Edits to a Minibinder Against an Archaeal DUF2203 Family Protein

The target was a DUF2203 family protein from Archaea: MVGGDEAKPLGGRPMEPEAFTDNEDIISALPIKSHLVSLEAARFSLPTIKRLIPLLQSMQDQATALTEELNILMDGMLPEDPHIVEISDLLAKIVVEWQATNAAATASGAILSSIDPAIVEWYSVIDGRLALFCWNEGEADIEWFHWPEDGCLSRRPILEA

The starting design was a 73-residue minibinder: MSAEELLEKVVKALKEAFGPMGGVFGGLLRSLMAKNTPRSKKAAKRFVKQAPQFFESPEDVEVAKELIKKLEQ

Structure prediction before any mutation:
Amino acid sequence: MVGGDEAKPLGGRPMEPEAFTDNEDIISALPIKSHLVSLEAARFSLPTIKRLIPLLQSMQDQATALTEELNILMDGMLPEDPHIVEISDLLAKIVVEWQATNAAATASGAILSSIDPAIVEWYSVIDGRLALFCWNEGEADIEWFHWPEDGCLSRRPILEA
Amino acid sequence: MSAEELLEKVVKALKEAFGPMGGVFGGLLRSLMAKNTPRSKKAAKRFVKQAPQFFESPEDVEVAKELIKKLEQ
Repeated sequence: MVGGDEAKPLGGRPMEPEAFTDNEDIISALPIKSHLVSLEAARFSLPTIKRLIPLLQSMQDQATALTEELNILMDGMLPEDPHIVEISDLLAKIVVEWQATNAAATASGAILSSIDPAIVEWYSVIDGRLALFCWNEGEADIEWFHWPEDGCLSRRPILEA
Repeated sequence: MSAEELLEKVVKALKEAFGPMGGVFGGLLRSLMAKNTPRSKKAAKRFVKQAPQFFESPEDVEVAKELIKKLEQ
């Protein structure tokens, strides 16, 4: 070799799910109420998540618009306006719809890091280390990961077979 | 515990329960309480009665109940 060889893999290899139970140090580093998700399981859940994201985005837009309308009414000096209570009731309905839709979207262990644009992550193990798969809205499949200390903007390609 | 202290604990619980949407709901609740009129307090109370059913912690549910009591005073 004439100079330094920097040609090493840019990505990492996912660990098989059965090995998760043998990784005591990794499991203890996992946030409470989260679990490790294999690449295969995360990819299987993605079509459902893709269908639900527009609904979540629509609910966020509706809640934002209703909140702005409410602020205008309260500033308009109409203290007995019945629309204030009606808007509050509509927002409470969005709370219920959001919770149901979010629970369905995150049932696989997915984490919604951003709603619009959507960024979805899953905890897993890459090269024996705790990592996160990362999918950005518009991408066909899950092909990227990052270390916990990084972020989805600093992601690396997943190496398969 | 003051109404403002209870409010901030409820806002934190909303963020934990609803992720990014929790910020929108928290902002709503702050605005209603800051306005502090009979109607805005009624709207805040109605909202706080619905949202805590989805909080993950029994402690956060109790904080929300305490806030409701403050809004009734």

All structures here were computed, so every effect on binding is a prediction rather than a measurement.

The first mutant was M21L/F25M/E56S. In the starting binder, M21 on helix 2 sat among the target's M59, Q60, A63 and W98, F25 lay against the target's V95, and E56, in a loop, grazed the target's K33. The predicted effect was negative, so the starting design remained the current lead. The mutant could not be placed reliably on the target, which left no new contacts to inspect and no way to divide the blame.

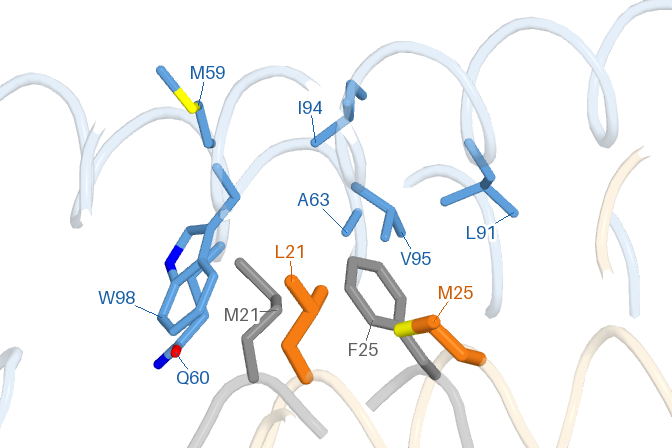
M21L and F25M near the target's M59, A63, V95 and W98, with old side chains in gray, new ones in orange and target residues in blue. The close-ups each come from a single predicted structure, whose polar contacts are dashed; a bond that most other predictions lack is treated as absent in the text.

M21F/R39E/I68V changed the same methionine along with R39 on helix 3, which had hydrogen-bonded to the backbone of the target's P79 and E80 and formed a salt bridge with E80. I68, on binder helix 4, had no consistent contact. This too had a negative predicted effect, and the binding mode became uncertain. A glutamate may have been repelled by the target's acidic E80 and D81, though a rigid ring at position 21 could also have been responsible.

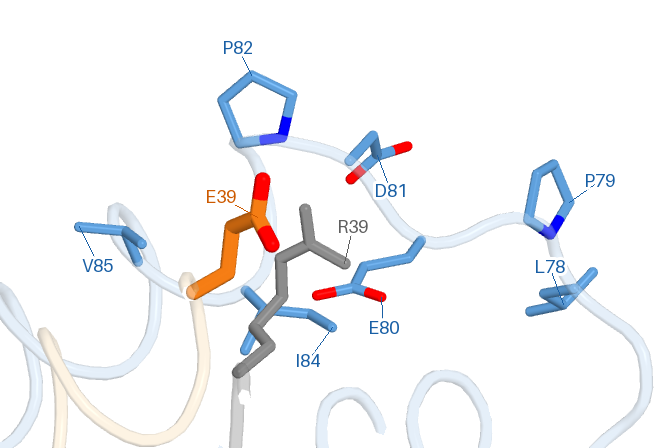
R39E beside the target's P79, E80, D81 and I84.

E56S alone altered the loop residue that skimmed the target's K33. The predicted effect was neutral, and the edit was not kept. Serine made the same marginal contact, which suggested that the first mutant's trouble lay in its helix 2 edits.

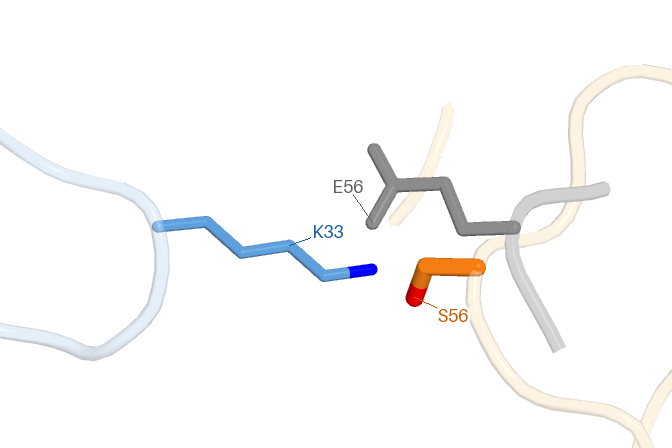
E56S next to the target's K33.

F18E put a charge on helix 1, where the phenylalanine had rested against the target's V95, W98 and Q99 and made a backbone hydrogen bond to W98. Predicted binding was essentially unchanged. The glutamate still touched W98 and hydrogen-bonded to it, while the binder's F25 moved into contact with that tryptophan, perhaps making up for the lost ring.

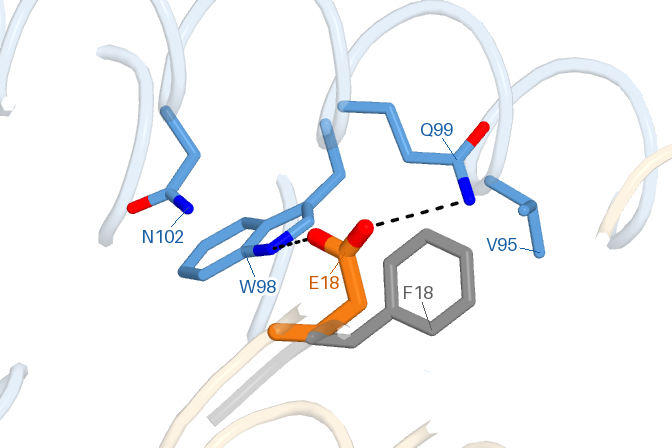
F18E against the target's V95, W98 and Q99.

In F18M/R46Y/F54I, that phenylalanine changed together with two helix 3 residues. R46 had touched the target's V85 and paired with its D89, and F54 had covered the target's V95, V96 and Q99. The combination came out neutral in the prediction. M18 held on to the target's V95 and W98, Y46 traded the salt bridge for contact with the target's S88 and A92, and I54 reached only V95. Gains and losses may have cancelled.

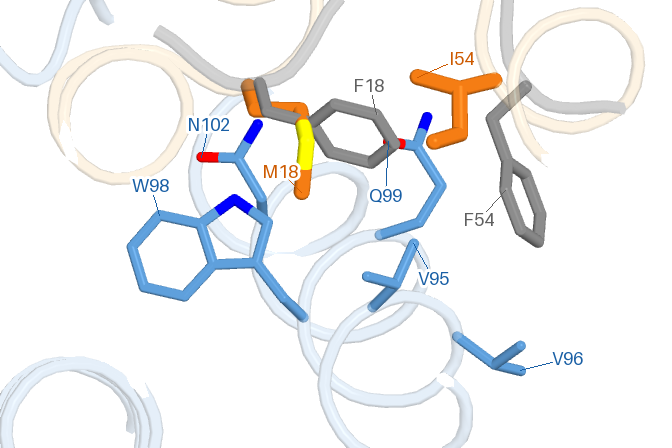
F18M and F54I around the target's V95, V96, W98 and Q99.

F18H/M21A/Q50F replaced both binder residues that leaned on the target's W98, as well as Q50 on helix 3, which lay against the target's A92. The effect on predicted binding was negative, and no dependable complex emerged. Alanine would have left much of the methionine's space empty. Every mutant that replaced M21 had now fared badly, although none changed it in isolation.

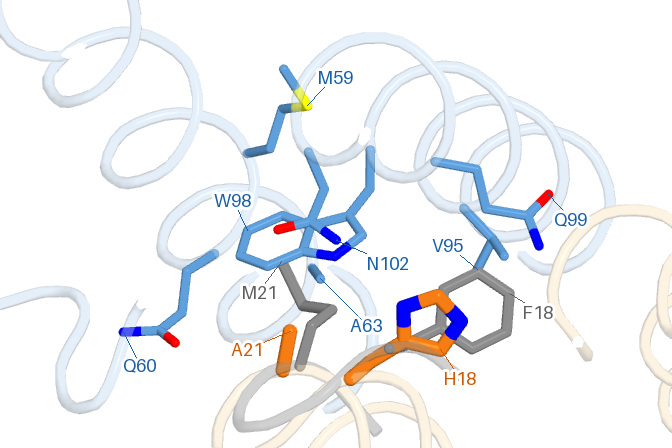
M21A and F18H near the target's M59, A63, V95 and W98.

Next came P20F/E56Y. P20, early in helix 2, had touched the target's I115, while E56 lay at the fringe by the target's K33. The prediction hardly moved. F20 met the target's Q60 instead, and Y56 only brushed its Q99. Elsewhere, the binder's M21 lost the target's M59 and its S31 lost a hydrogen bond to the target's N71, so the rings seemed to shuffle contacts without improving the fit.

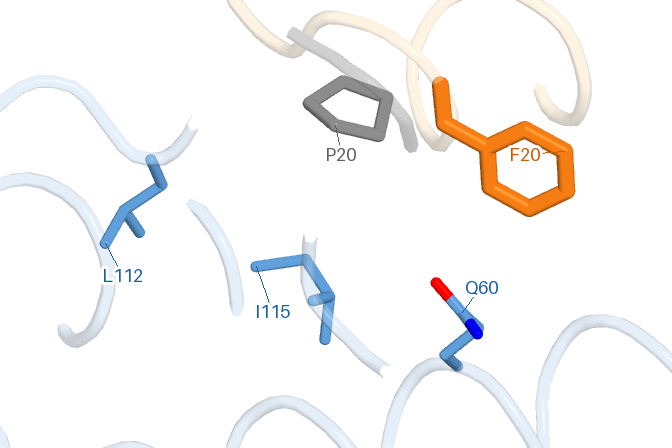
P20F with the target's Q60, L112 and I115.

F25M/Q50F/E56P edited the binder residues that had met the target's V95, A92 and, faintly, K33. Its predicted effect was negative. With no trustworthy placement of the mutant, contacts could not explain the result. Proline may have constrained the loop unfavorably, but it was not tested alone.

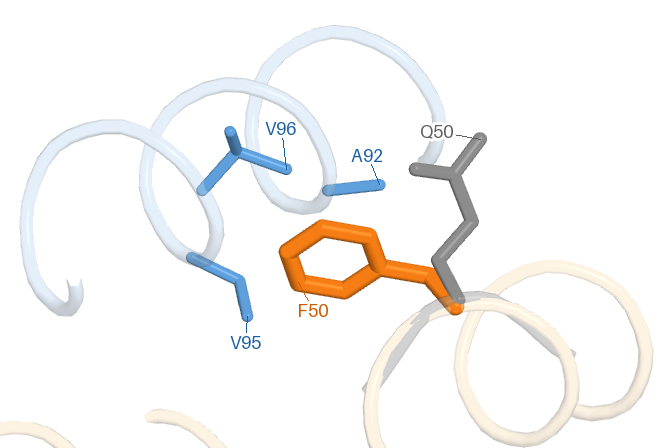
Q50F, with the mutant laid onto the earlier design's pose, beside the target's A92, V95 and V96.

Q50L/F54M/E56S changed the helix 3 residues facing the target's A92, V95, V96 and Q99, plus the loop residue near its K33. The result was a neutral predicted effect, leaving the starting design as the current lead. L50 reached the target's V95 as well as A92, and S56 hydrogen-bonded to K33, but M54 retained only V95. Better coverage at position 50 may have been offset by poorer coverage at 54.

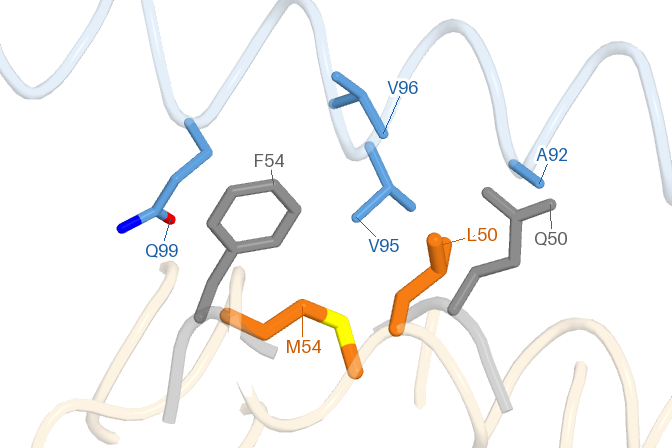
F54M and Q50L along the target's A92, V95, V96 and Q99.

F18L/A43L paired another replacement of the ring by the target's V95, W98 and Q99 with a larger residue on helix 3, where A43 had offered just a backbone hydrogen bond to the target's S88. The predicted effect was strongly positive, and this mutant became the current lead. L18 preserved the phenylalanine's contacts, while L43 reached the target's M74 and I84. The surrounding fit shifted too: the binder's P20, M21 and K35 gained the target's W98, V95 and N71, respectively, and its F25 came away from V95. Filling a hydrophobic space that alanine could not reach was a plausible reason for the gain, though the two edits were never separated.

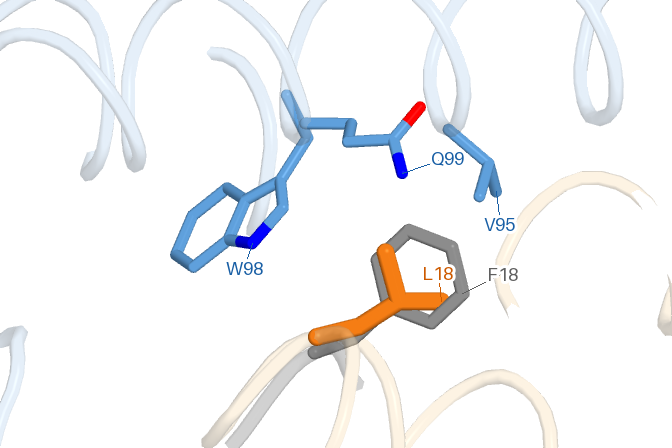
F18L against the target's V95, W98 and Q99.

On that background, A51L enlarged a helix 3 residue that had no regular contact with the target. The predicted effect was negative, and the edit was dropped. Leucine made no lasting contact either, but the binder's F25 gained the target's L91 and V95, its L43 gained L70, and its M21 lost V95. Any harm was presumably indirect, and these shifts did not clearly account for it.

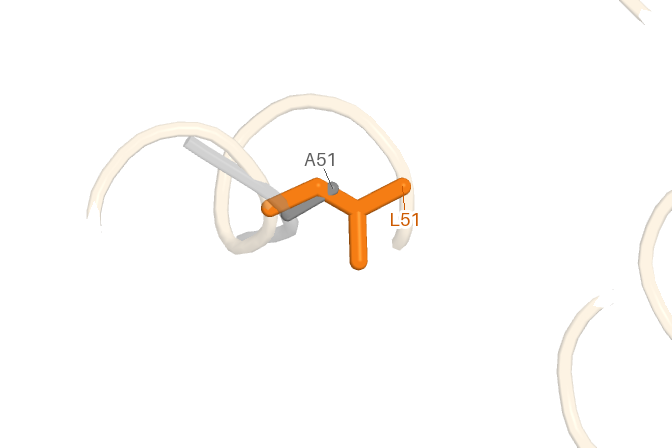
A51L, with no target residue close enough to be drawn.

K35S shortened a helix 2 lysine that lay along the target's N71 and M74 and formed a salt bridge with its D75. This single edit had a large negative predicted effect, and the binder no longer settled into a convincing position. Lysine probably served twice here, laying its hydrocarbon stem over the methionine and carrying a positive charge to the aspartate. Serine could do neither.

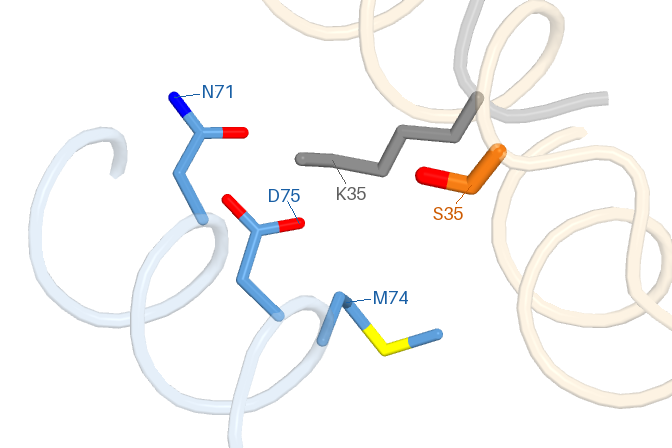
K35S beside the target's N71, M74 and D75.

L32G/R39Y/R46Q followed. In the current lead, L32 on helix 2 just reached the target's M74, R39 hydrogen-bonded to the backbone of the target's L73, G76 and L78 while touching M74 and P79, and R46 paired with the target's D89. The predicted effect was sharply negative. Y39 turned to the target's D81 backbone and I84, Q46 kept only glancing contacts, and at the far end the binder's L18 lost the target's W98. Losing two arginines near an acidic surface probably hurt, and glycine may have loosened the helix, but their shares were unresolved.

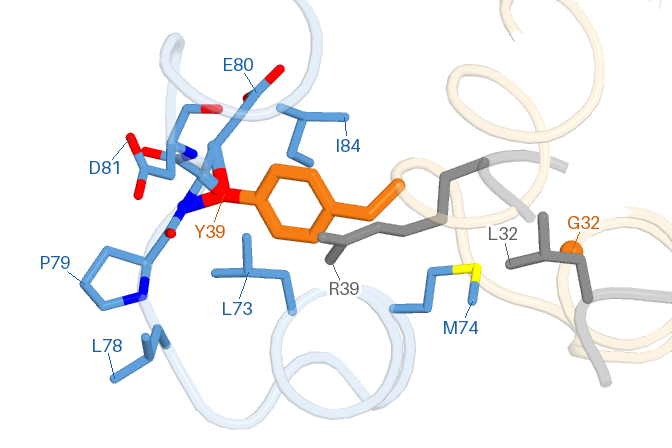
R39Y and L32G near the target's L73, M74, P79, D81 and I84.

L28G/F47I altered the middle of the interface, where L28 on helix 2 met the target's T67 and L70, and F47 on helix 3 met its L70, S88 and L91. Here too the predicted effect was strongly negative, with no well-defined complex. Shrinking both side chains likely opened a gap over the target's L70, and glycine may again have cost helical stability.

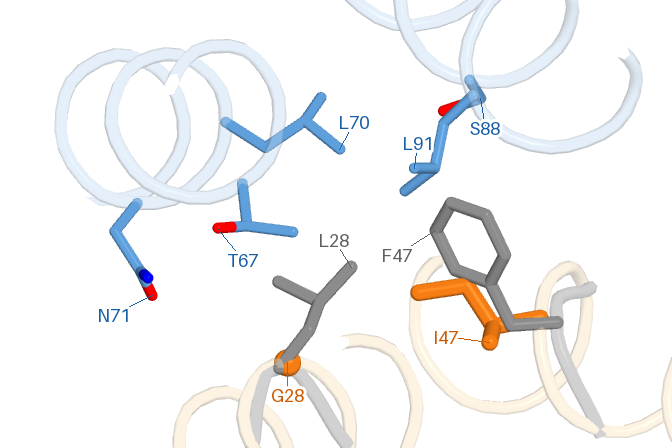
F47I and L28G, with the mutant laid onto the earlier design's pose, by the target's T67, L70, S88 and L91.

F25M was then made alone, at a position where the current lead's phenylalanine no longer held a steady contact. Its predicted effect was positive, and it joined F18L/A43L in the current lead. M25 lay against the target's L91 and V95, and the binder's L43 added contact with the target's L70. A flexible chain apparently suited this hydrophobic patch better than a rigid ring. The same edit had appeared in two unfavorable mutants, but with other partners and on the starting background.

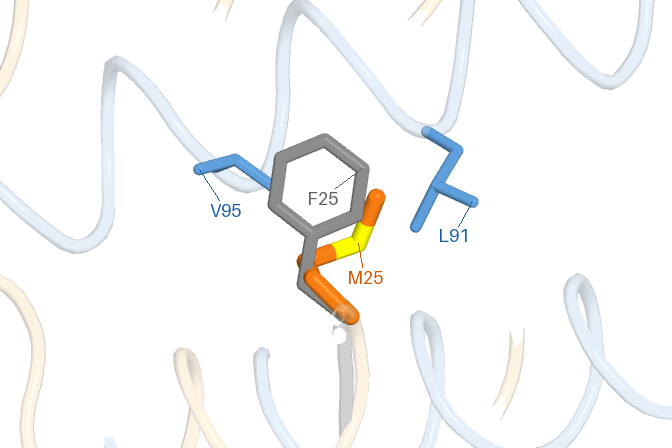
F25M facing the target's L91 and V95.

L28R substituted arginine for the leucine on the target's T67 and L70. A strongly negative predicted effect followed, and the binder's position became unreliable. The likely cause was a long, charged side chain forced into a largely nonpolar spot. Together with the glycine-containing mutant, this suggested that position 28 needed hydrophobic bulk.

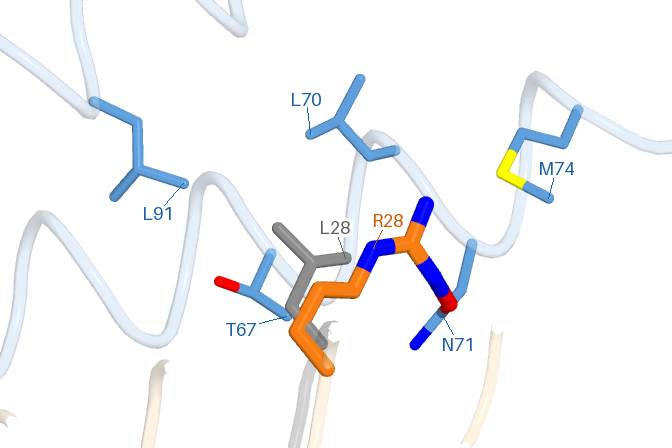
L28R among the target's T67, L70, N71, M74 and L91.

M25I exchanged the methionine on the target's L91 and V95 for a branched residue of similar size. The predicted effect was neutral, so methionine stayed. Isoleucine touched the same residues, implying that moderate size and aliphatic character mattered more here than methionine's flexibility or its sulfur.

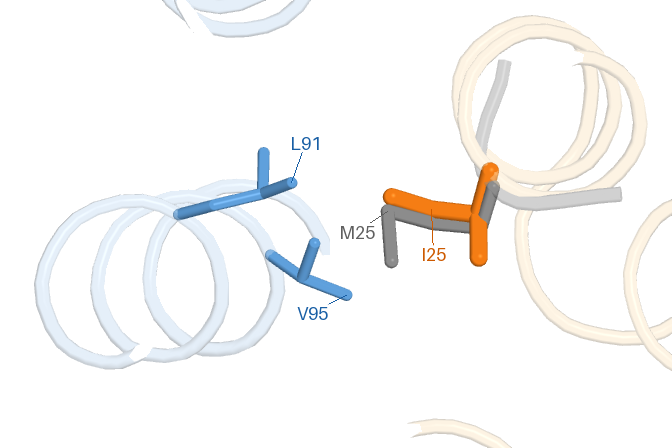
M25I against the target's L91 and V95.

P20L/K35N changed both ends of helix 2, where P20 now rested on the target's W98 and K35 engaged its N71, M74 and D75. The effect on predicted binding was heavily negative. L20 merely grazed the target's Q60, and N35 lay by the target's P79 with no salt bridge. The binder's M25 also lost the target's L91, and its R39 lost the hydrogen bond to L73. Given K35S, removing the lysine could have been enough, though P20L may have contributed.

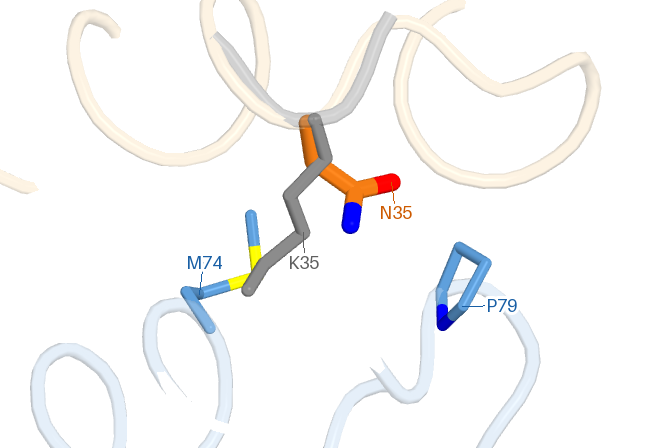
K35N, with the old binder laid onto the new pose, near the target's M74 and P79.

P20H/Q50F/A51L replaced the proline on the target's W98, a glutamine that now only skirted the target's A92, and the alanine with no consistent contact. The predicted effect was positive, and all three edits were kept. H20 touched the target's W98 and I115 and hydrogen-bonded to its L112 backbone, F50 spread over the target's A92, V95 and V96, and L51 lightly brushed V95. The new contacts at 20 and 50 seemed the likeliest explanation, since A51L alone had been unfavorable on an earlier background. Neither was isolated, however, and Q50F had also been part of two unfavorable mutants.

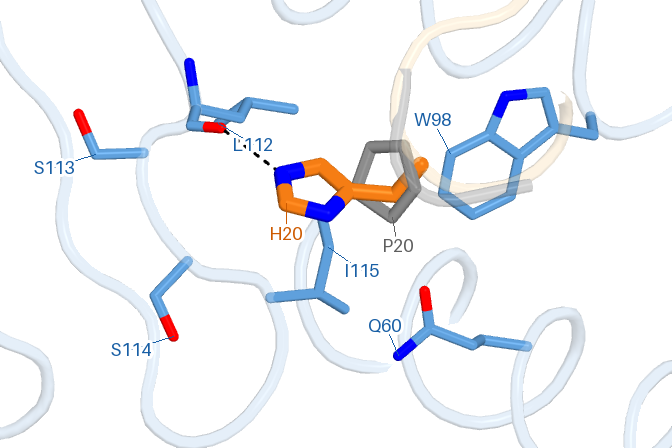
P20H beside the target's W98, L112 and I115.

That mutant was the best design overall. It carried F18L/P20H/M25 in the region facing the target's W98 and V95, differing from the start in full by F18L/P20H/F25M/A43L/Q50F/A51L, and the combined predicted effect was strongly positive. Its sequence was: MSAEELLEKVVKALKEALGHMGGVMGGLLRSLMAKNTPRSKKLAKRFVKFLPQFFESPEDVEVAKELIKKLEQ

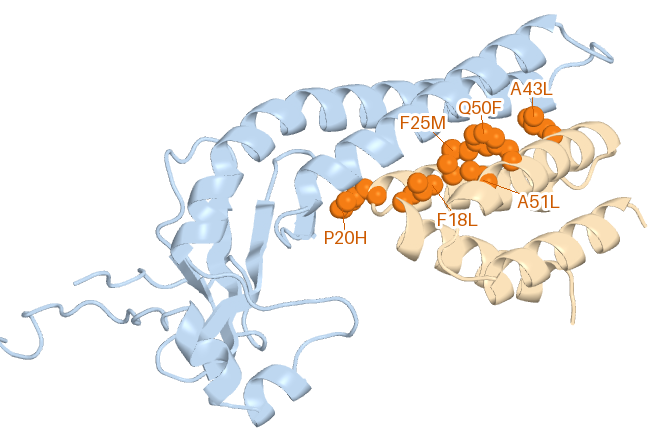
The whole final complex, with the target in pale blue, the binder in pale orange and the side chains that differ from the start as orange spheres.

The predictions favored a binder that laid a continuous hydrophobic face along the target's helices. At its center, the binder's L28, L43 and F47 converged on the target's L70, with L43 extending to M74 and I84. A medium aliphatic residue at binder position 25, either methionine or isoleucine, suited the target's L91 and V95, and phenylalanines at 50 and 54 covered the target's surface from A92 to Q99. Around the target's W98, the best design used L18, M21 and H20, the histidine adding a hydrogen bond to the neighboring strand. Positions 18 and 56 tolerated several kinds of side chain.

At the other end of the site, the predictions favored long, positively charged binder residues: K35 for the target's D75, R39 for its backbone at L73, G76 and L78, and, on weaker evidence, K42 for its E80 and R46 for its D89. They argued most directly against shortening K35 or putting arginine at position 28. Mutants with several edits also cautioned against replacing M21 or R39, trimming F47, or introducing glycine into helix 2.